Interviewer: The target is a DUF2635 domain-containing protein from Methylophaga thiooxydans: MPDRIFIKPAKQAVNVRKLRGGLLNQHGEYVPREVYYLKRIKDGDAIELTSDADIKKALAKAKTDAKKAVAAKPTDSTDKDA

The starting antibody Fv, numbered sequentially along each chain, is: VH: DVKLVESGGGLVKLGGSLKLSCAASGFTVSDYKMSWVRQTPEKRLELVAVISKITGVTYYPDTVKGRFTISRDNAQNTLYLQMSSLKSEDTALYYCARTDDAYDYDIYYWGQGTTLTVSS VL: DVVMTQTPLSLPVSLGDQASISCRSSQSLVLFEDDTELHWYLQKPGQSPKLLIYKVSNRASGVPDRFSGSGSGTDFTLKISRVEAEDLGVYFCSQDYSISETFGGGTKLEIK

Folding the sequences together gives this model.
């Protein structure tokens, strides 16, 4: 019984909240198999990846983007969001 | 001017099949989560099928899983419900329904419904 | 499988009365601090259902402020401060917390 699923936002700019806080990684991540995340798939805001190859590819992209984000400090002013 | 018009209902024998249609106007069917909701003769409301926006992922409750199939045709802007192995408890008024993102995916638009009667 | 229980099944009123309808869920509907997945629909005679209140207390577009919703966790109430003729019909609560949305059995608001 897999207690985790791998999901990503359906589109690159779509933000999906995580139950514990924060946003789902744009390339995807493992999350608990919870009704909340299953409903994001049912709504069309998230896509489940089930192929080991696809998941490994997504994890590699997420790792690369995390390294780039640390190296490039963005402007911290985002006054349009709540 | 969002409009949903269901059709294809009728009288069907036990174990039979029927396909319902929902003609949509004022929006593109693939841009929204779409549902079929039925109202039984006892007036109870039951979700029977969902198709996700964009990706087309489908969901069915256990009562109809394996017997009902939701689909859409973007060229005709139409939602479908294919029903098979019909049972007496499938007798109901069937609504085509669309969510609205402004109400955080709550069903907001409902058609007028089309009636399925399953006879023995 | 979330069971929604409405009371009363029938609520006869005079025009101008206050009305109160109860809905209980078999489990908590709280998803986030700002997201409790309890909604109310009104089905007027001869019409399809129409969204009335979403997420406990938020009125849908065009819904008069005489309608108010309240509640927490598993116990919810819809109130109508002064019933008008156009308010008559069957009220349904629903939950969208679980994978399958489910509805209460309905409360018929009718003239006594």
């Amino acid at each position: 019984m897999p207690d985790r699923i791998f999901i990503k936002p359906a589109k690159q700019a779509v933000n999906v909240r995580k139950l514990r806080g924060g946003l789902l990684n744009q390339h995807g991540e493992y999350v608990p198999r919870e009704v909340y995340y299953l409903k994001r798939i049912k709504d069309g805001d998230a896509i489940e990846l089930t192929s080991d190859a696809d998941i490994k590819k997504a994890l590699a992209k997420a790792k690369t983007d995390a390294k780039k984000a640390v190296a490039a400090k963005p402007t911290d002013s985002t006054d349009k969001d709540a | 001017d969002v409009k949903l018009v269901e059709s294809g209902g009728g009288l069907v024998k036990l174990g039979g099949s029927l396909k319902l249609s929902c003609a949509a106007s004022g929006f593109t069917v693939s841009d929204y989560k779409m549902s079929w909701v039925r109202q039984t003769p006892e007036k109870r409301l039951e979700l029977v099928a969902v198709i996700s926006k964009i990706t087309g992922v489908t969901y069915y409750p256990d009562t109809v899983k394996g017997r009902f199939t939701i689909s859409r045709d973007n060229a005709q802007n139409t939602l479908y419900l294919q029903m098979s192995s019909l049972k007496s408890e499938d007798t109901a008024l069937y609504y085509c329904a669309r969510t609205d993102d402004a109400y955080d995916y709550d069903i907001y638009y409902w058609g007028q419904g089309t009636t399925l009667t399953v006879s023995s | 499988d979330v069971v929604m229980t409405q009371t009363p099944l029938s609520l006869p009123v005079s025009l101008g009365d206050q009305a109160s309808i109860s809905c209980r869920s078999s489990q908590s509907l709280v998803l986030f601090e700002d997201d409790t997945e309890l909604h109310w629909y009104l089905q007027k005679p001869g019409q399809s259902p129409k969204l009335l209140i979403y997420k406990v207390s938020n009125r849908a577009s065009g819904v008069p402020d005489r309608f108010s919703g309240s509640g927490s966790g598993t116990d919810f109430t819809l109130k109508i401060s002064r019933v008008e003729a156009e308010d008559l019909g069957v009220y349904f609560c629903s939950q969208d917390y679980s994978i399958s949305e489910t509805f209460g059995g309905g409360t018929k608001l009718e003239i006594k």

Designer: All structures and binding outcomes here are computed predictions, not measurements.

Interviewer: Is light F32->D with light I99->V a gain or a loss for binding?

Designer: A predicted loss, with no reliable pose. In the parent, light F32 rests against the target's R17, L19 and Y36, and light I99 against its L38 and K39. Both swaps remove hydrophobic surface, but either could be responsible.

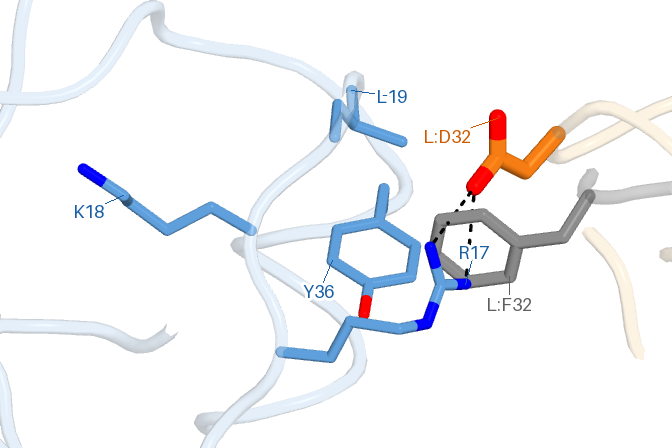
Light F32->D near target R17, K18, L19 and Y36, with the old side chain gray, the new one orange and the target blue. Throughout, dashed lines are the polar contacts of just the one model drawn; the description keeps to bonds found in a majority of the models.

Interviewer: What do light E37->Y and Y97->L do to the strength of the complex?

Designer: They weaken it in the model, leaving the pose uncertain. Light E37 has no consistent contact and light Y97 only grazes the target's V35 and K39, so the contacts explain little.

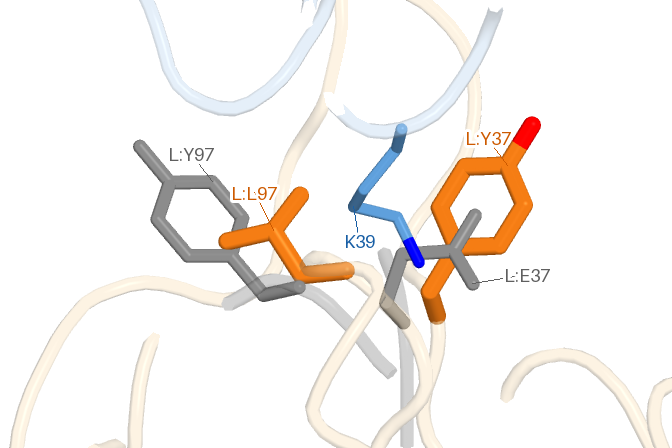
Light Y97->L and E37->Y near target K39, overlaid on the parent's pose.

Interviewer: Can I order heavy K53->N without losing binding?

Designer: No, predicted binding drops, and no convincing pose emerges. Heavy K53 lies against the target's G44 and forms a salt bridge with its D45. Asparagine is shorter and neutral, so it probably cannot replace that pairing.

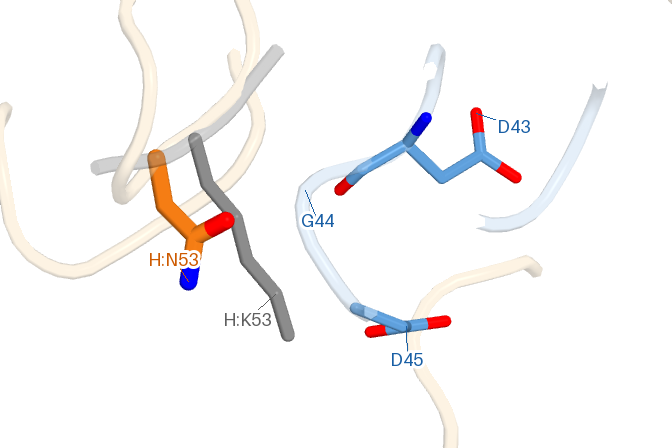
Heavy K53->N beside target D43, G44 and D45.

Interviewer: Gain or loss for heavy Y105->L?

Designer: A computed loss, again without a dependable pose. The tyrosine covers the target's D43 and D45 and hydrogen-bonds to D45. Leucine offers neither ring nor hydroxyl, which likely suits this acidic patch poorly.

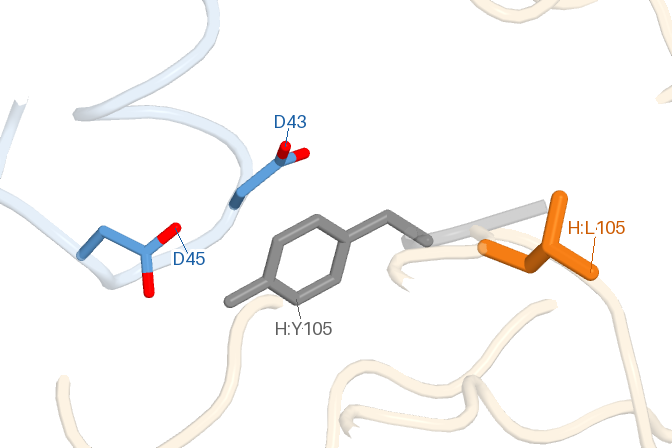
Heavy Y105->L beside target D43 and D45.

Interviewer: How do heavy T55->Q, light S100->N and light E101->D affect the complex?

Designer: They are predicted to strengthen it, and this becomes the parent. Light D101 forms salt bridges with the target's K39 and K42, where the longer glutamate had no stable contact, and light S98 gains a backbone hydrogen bond to K39. Heavy Q55 stays against target I47, and light N100 remains unengaged. The new charge pairs are a plausible cause, though no swap is isolated.

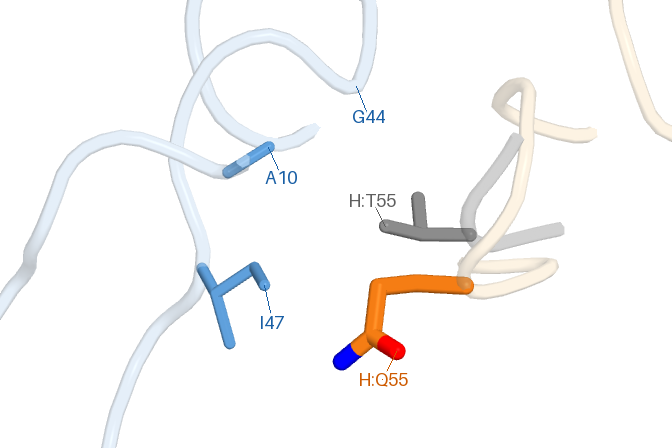
Heavy T55->Q with target A10, G44 and I47.

Interviewer: Is binding safe with heavy D106->A and light I99->L?

Designer: Yes, modelled binding improves, and both carry forward. Heavy 106 makes no lasting contact either way. Light L99, like isoleucine, nestles against the target's L38 and K39 and keeps the backbone hydrogen bond to its K42. These unchanged contacts don't explain the gain.

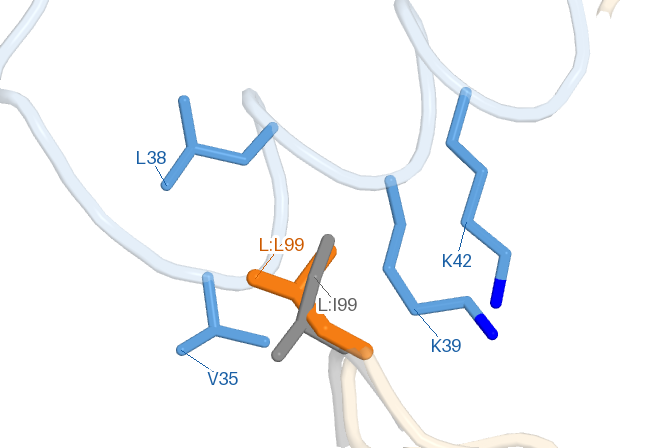
Light I99->L with target V35, L38, K39 and K42.

Interviewer: Do heavy V50->I, light L31->P and light D96->P add up to a gain or a loss?

Designer: A loss, by the prediction. Heavy 50 still meets the target's K42, and light 31 its Y36. But proline at light 96 gives up the salt bridge to target K39, and light D101 loses its own bridge to that lysine. Leaving K39 without these acidic partners may be the cost.

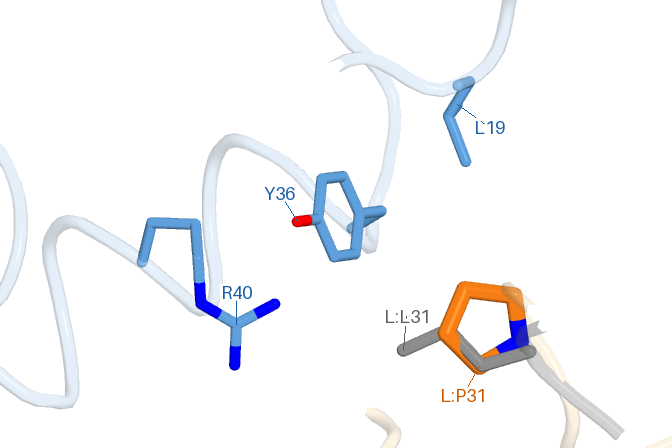
Light L31->P with target L19, Y36 and R40.

Interviewer: What happens to binding with light F32->D and S98->T?

Designer: It is predicted to weaken sharply, with no trustworthy pose. The parent's light F32 leans on the target's R17 and Y36, while light S98 makes a backbone hydrogen bond to its K39. Aspartate at 32 has now appeared in two losing variants, though never alone.

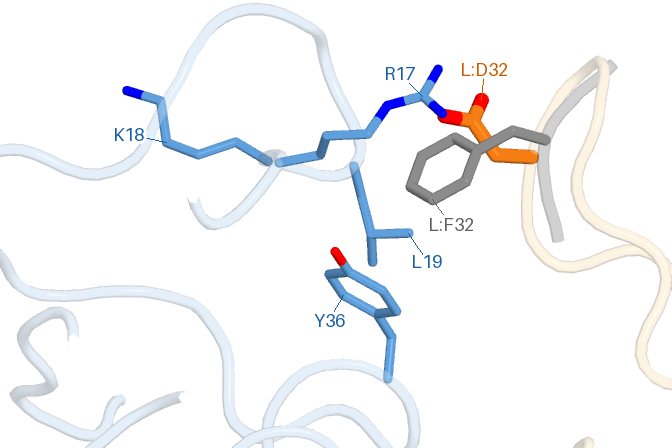
Light F32->D near target R17, K18, L19 and Y36, overlaid on the parent's pose.

Interviewer: Could I order light F32->A without sacrificing binding?

Designer: Yes, binding is expected to improve, making this the parent. Alanine still touches the target's Y36, although light 32 and D34 both let go of its R17. Heavy I54 now reaches target A10 and K11, and light L31 reaches V35. Removing the ring may let the antibody settle differently. If aspartate hurt here, its polarity is a likelier reason than its size.

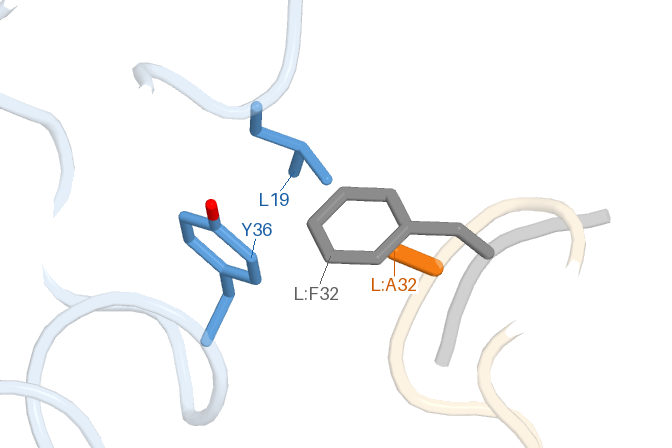
Light F32->A near target L19 and Y36, with the old binder overlaid on the new pose.

Interviewer: Which way do heavy D101->S and I107->M go?

Designer: Toward a predicted gain, so both stay. Neither position holds the target before or after, although heavy K33 now presses against target K42. The effect may be indirect, perhaps through the shape of CDR-H3.

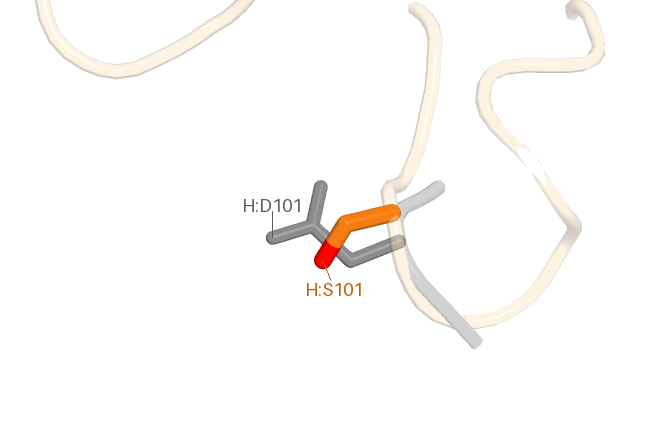
Heavy D101->S, with no target residue close enough to draw.

Interviewer: What does light L31->R do to the complex?

Designer: It weakens it greatly in the model. Leucine fits against the target's V35, Y36 and K39. Arginine keeps only Y36 and puts positive charge near target R40, while light E37 loses its salt bridge to K39. Repulsion and lost hydrophobic contact probably both contribute.

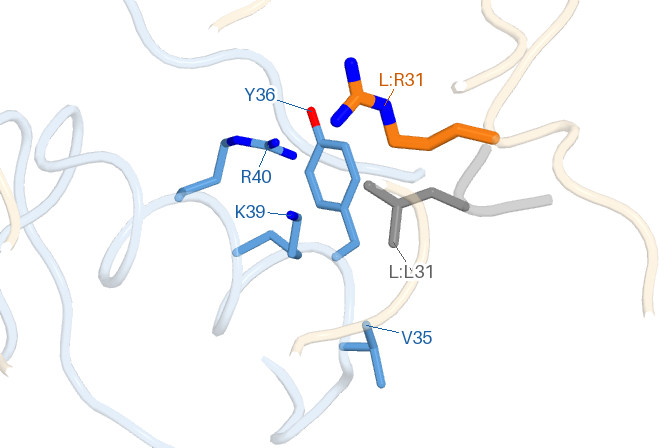
Light L31->R with target V35, Y36, K39 and R40.

Interviewer: Can I order heavy K33->A, light L31->E and light D101->S and keep binding?

Designer: No, computed binding falls. Light E31 gains a salt bridge to the target's K39 but leaves its V35. Meanwhile, heavy 33 loses its bridge to target D43, and light 101 its bridge to K42. The new pairing apparently cannot cover those losses.

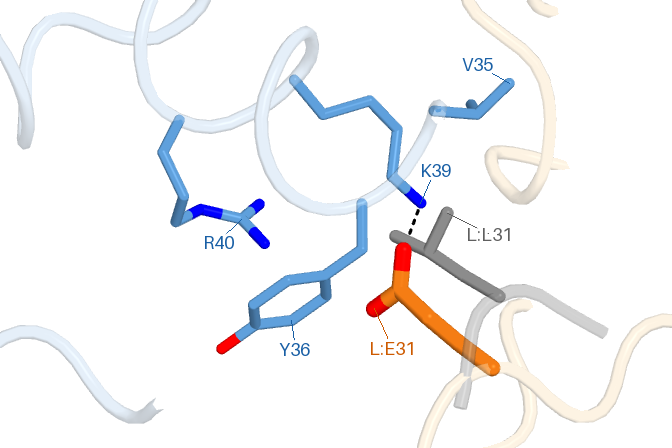
Light L31->E with target V35, Y36, K39 and R40.

Interviewer: Is heavy K53->E with heavy Y105->K a gain or a loss?

Designer: A large predicted loss, and the pose is unresolved. Both original residues grip the target's D45. Glutamate at 53 would face a like charge, and lysine at 105 seemingly cannot compensate.

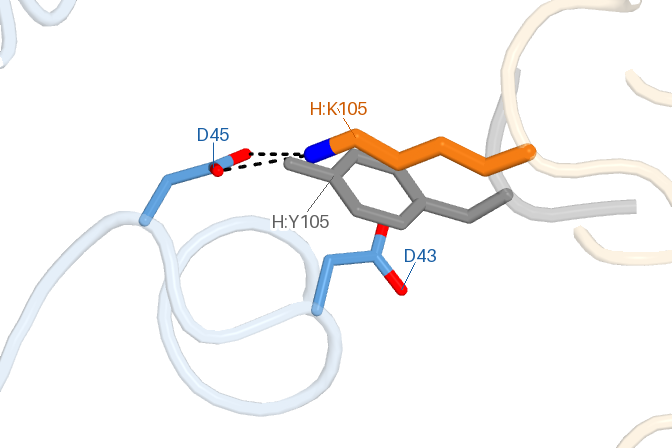
Heavy Y105->K beside target D43 and D45.

Interviewer: How strong is the complex with heavy Y105->E and light L99->G?

Designer: Much weaker, the model says. Heavy E105 replaces the hydrogen bond to the target's D45 with a nearby like charge. Light G99 loses contact with target L38 and the backbone hydrogen bond to K42, merely brushing K39 and K42. Either could be costly.

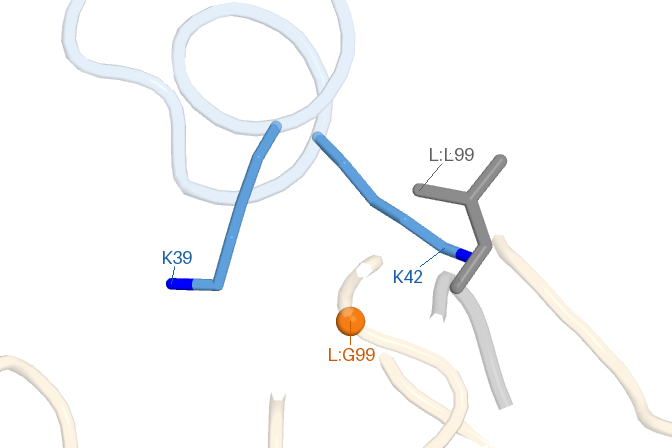
Light L99->G near target K39 and K42, with the old binder overlaid on the new pose.

Interviewer: Would binding hold with light D96->E and L99->F?

Designer: No, it is expected to drop. Light D96 bridges to the target's K39 and K42, whereas glutamate only skims K39. Light F99 keeps target L38 and the backbone hydrogen bond but loses its snug contact with K42. Side-chain length and shape seem to matter even when charge is preserved.

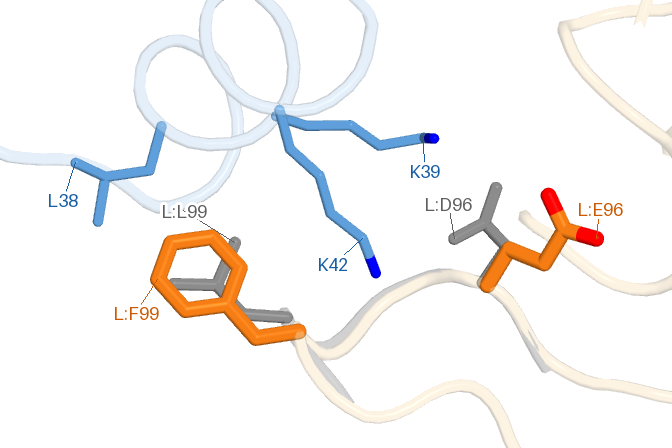
Light L99->F and D96->E with target L38, K39 and K42.

Interviewer: Gain or loss for heavy S52->V with heavy Y105->E?

Designer: A steep computed loss, with no credible pose. Heavy S52 sits against the target's K42, where valine might crowd, and glutamate again replaces the tyrosine facing its D43 and D45. Their shares can't be separated.

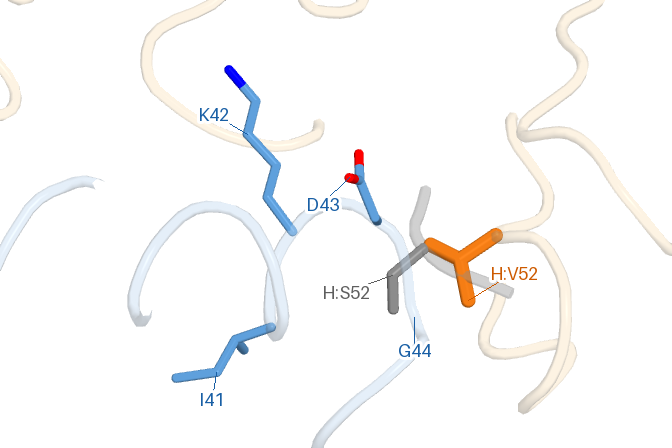
Heavy S52->V with target I41, K42, D43 and G44.

Interviewer: Which design comes out best overall?

Designer: The one carrying heavy T55->Q, D101->S, D106->A and I107->M, with light F32->A, I99->L, S100->N and E101->D. Its predicted binding is far better than the start's, and its modelled interface is confident: VH: DVKLVESGGGLVKLGGSLKLSCAASGFTVSDYKMSWVRQTPEKRLELVAVISKIQGVTYYPDTVKGRFTISRDNAQNTLYLQMSSLKSEDTALYYCARTDSAYDYAMYYWGQGTTLTVSS VL: DVVMTQTPLSLPVSLGDQASISCRSSQSLVLAEDDTELHWYLQKPGQSPKLLIYKVSNRASGVPDRFSGSGSGTDFTLKISRVEAEDLGVYFCSQDYSLNDTFGGGTKLEIK

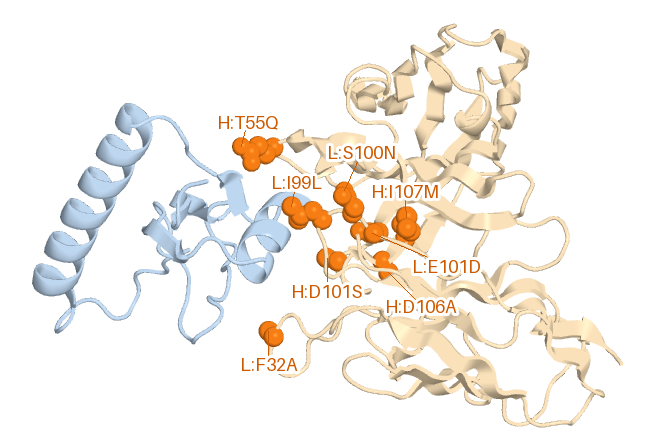
The final complex, with the target pale blue, the binder pale orange and the changed side chains as orange spheres.

Interviewer: What does this target want from a binder?

Designer: The predictions favor matching the charges along its V35 to D45 stretch. For the target's basic K39 and K42, they favor aspartates at light 96 and 101, with light E37 also pairing with K39. For its acidic D43 and D45, they favor heavy K53 and Y105, each supported by a lone swap, with heavy K33 bridging to D43.

For the target's hydrophobic V35, Y36 and L38, they favor leucines at light 31 and 99 and a small alanine at light 32. They disfavor positive charge near target R40 and, less certainly because those swaps came in combination, acids facing D45, aspartate at light 32, and glycine or a bulky ring at light 99.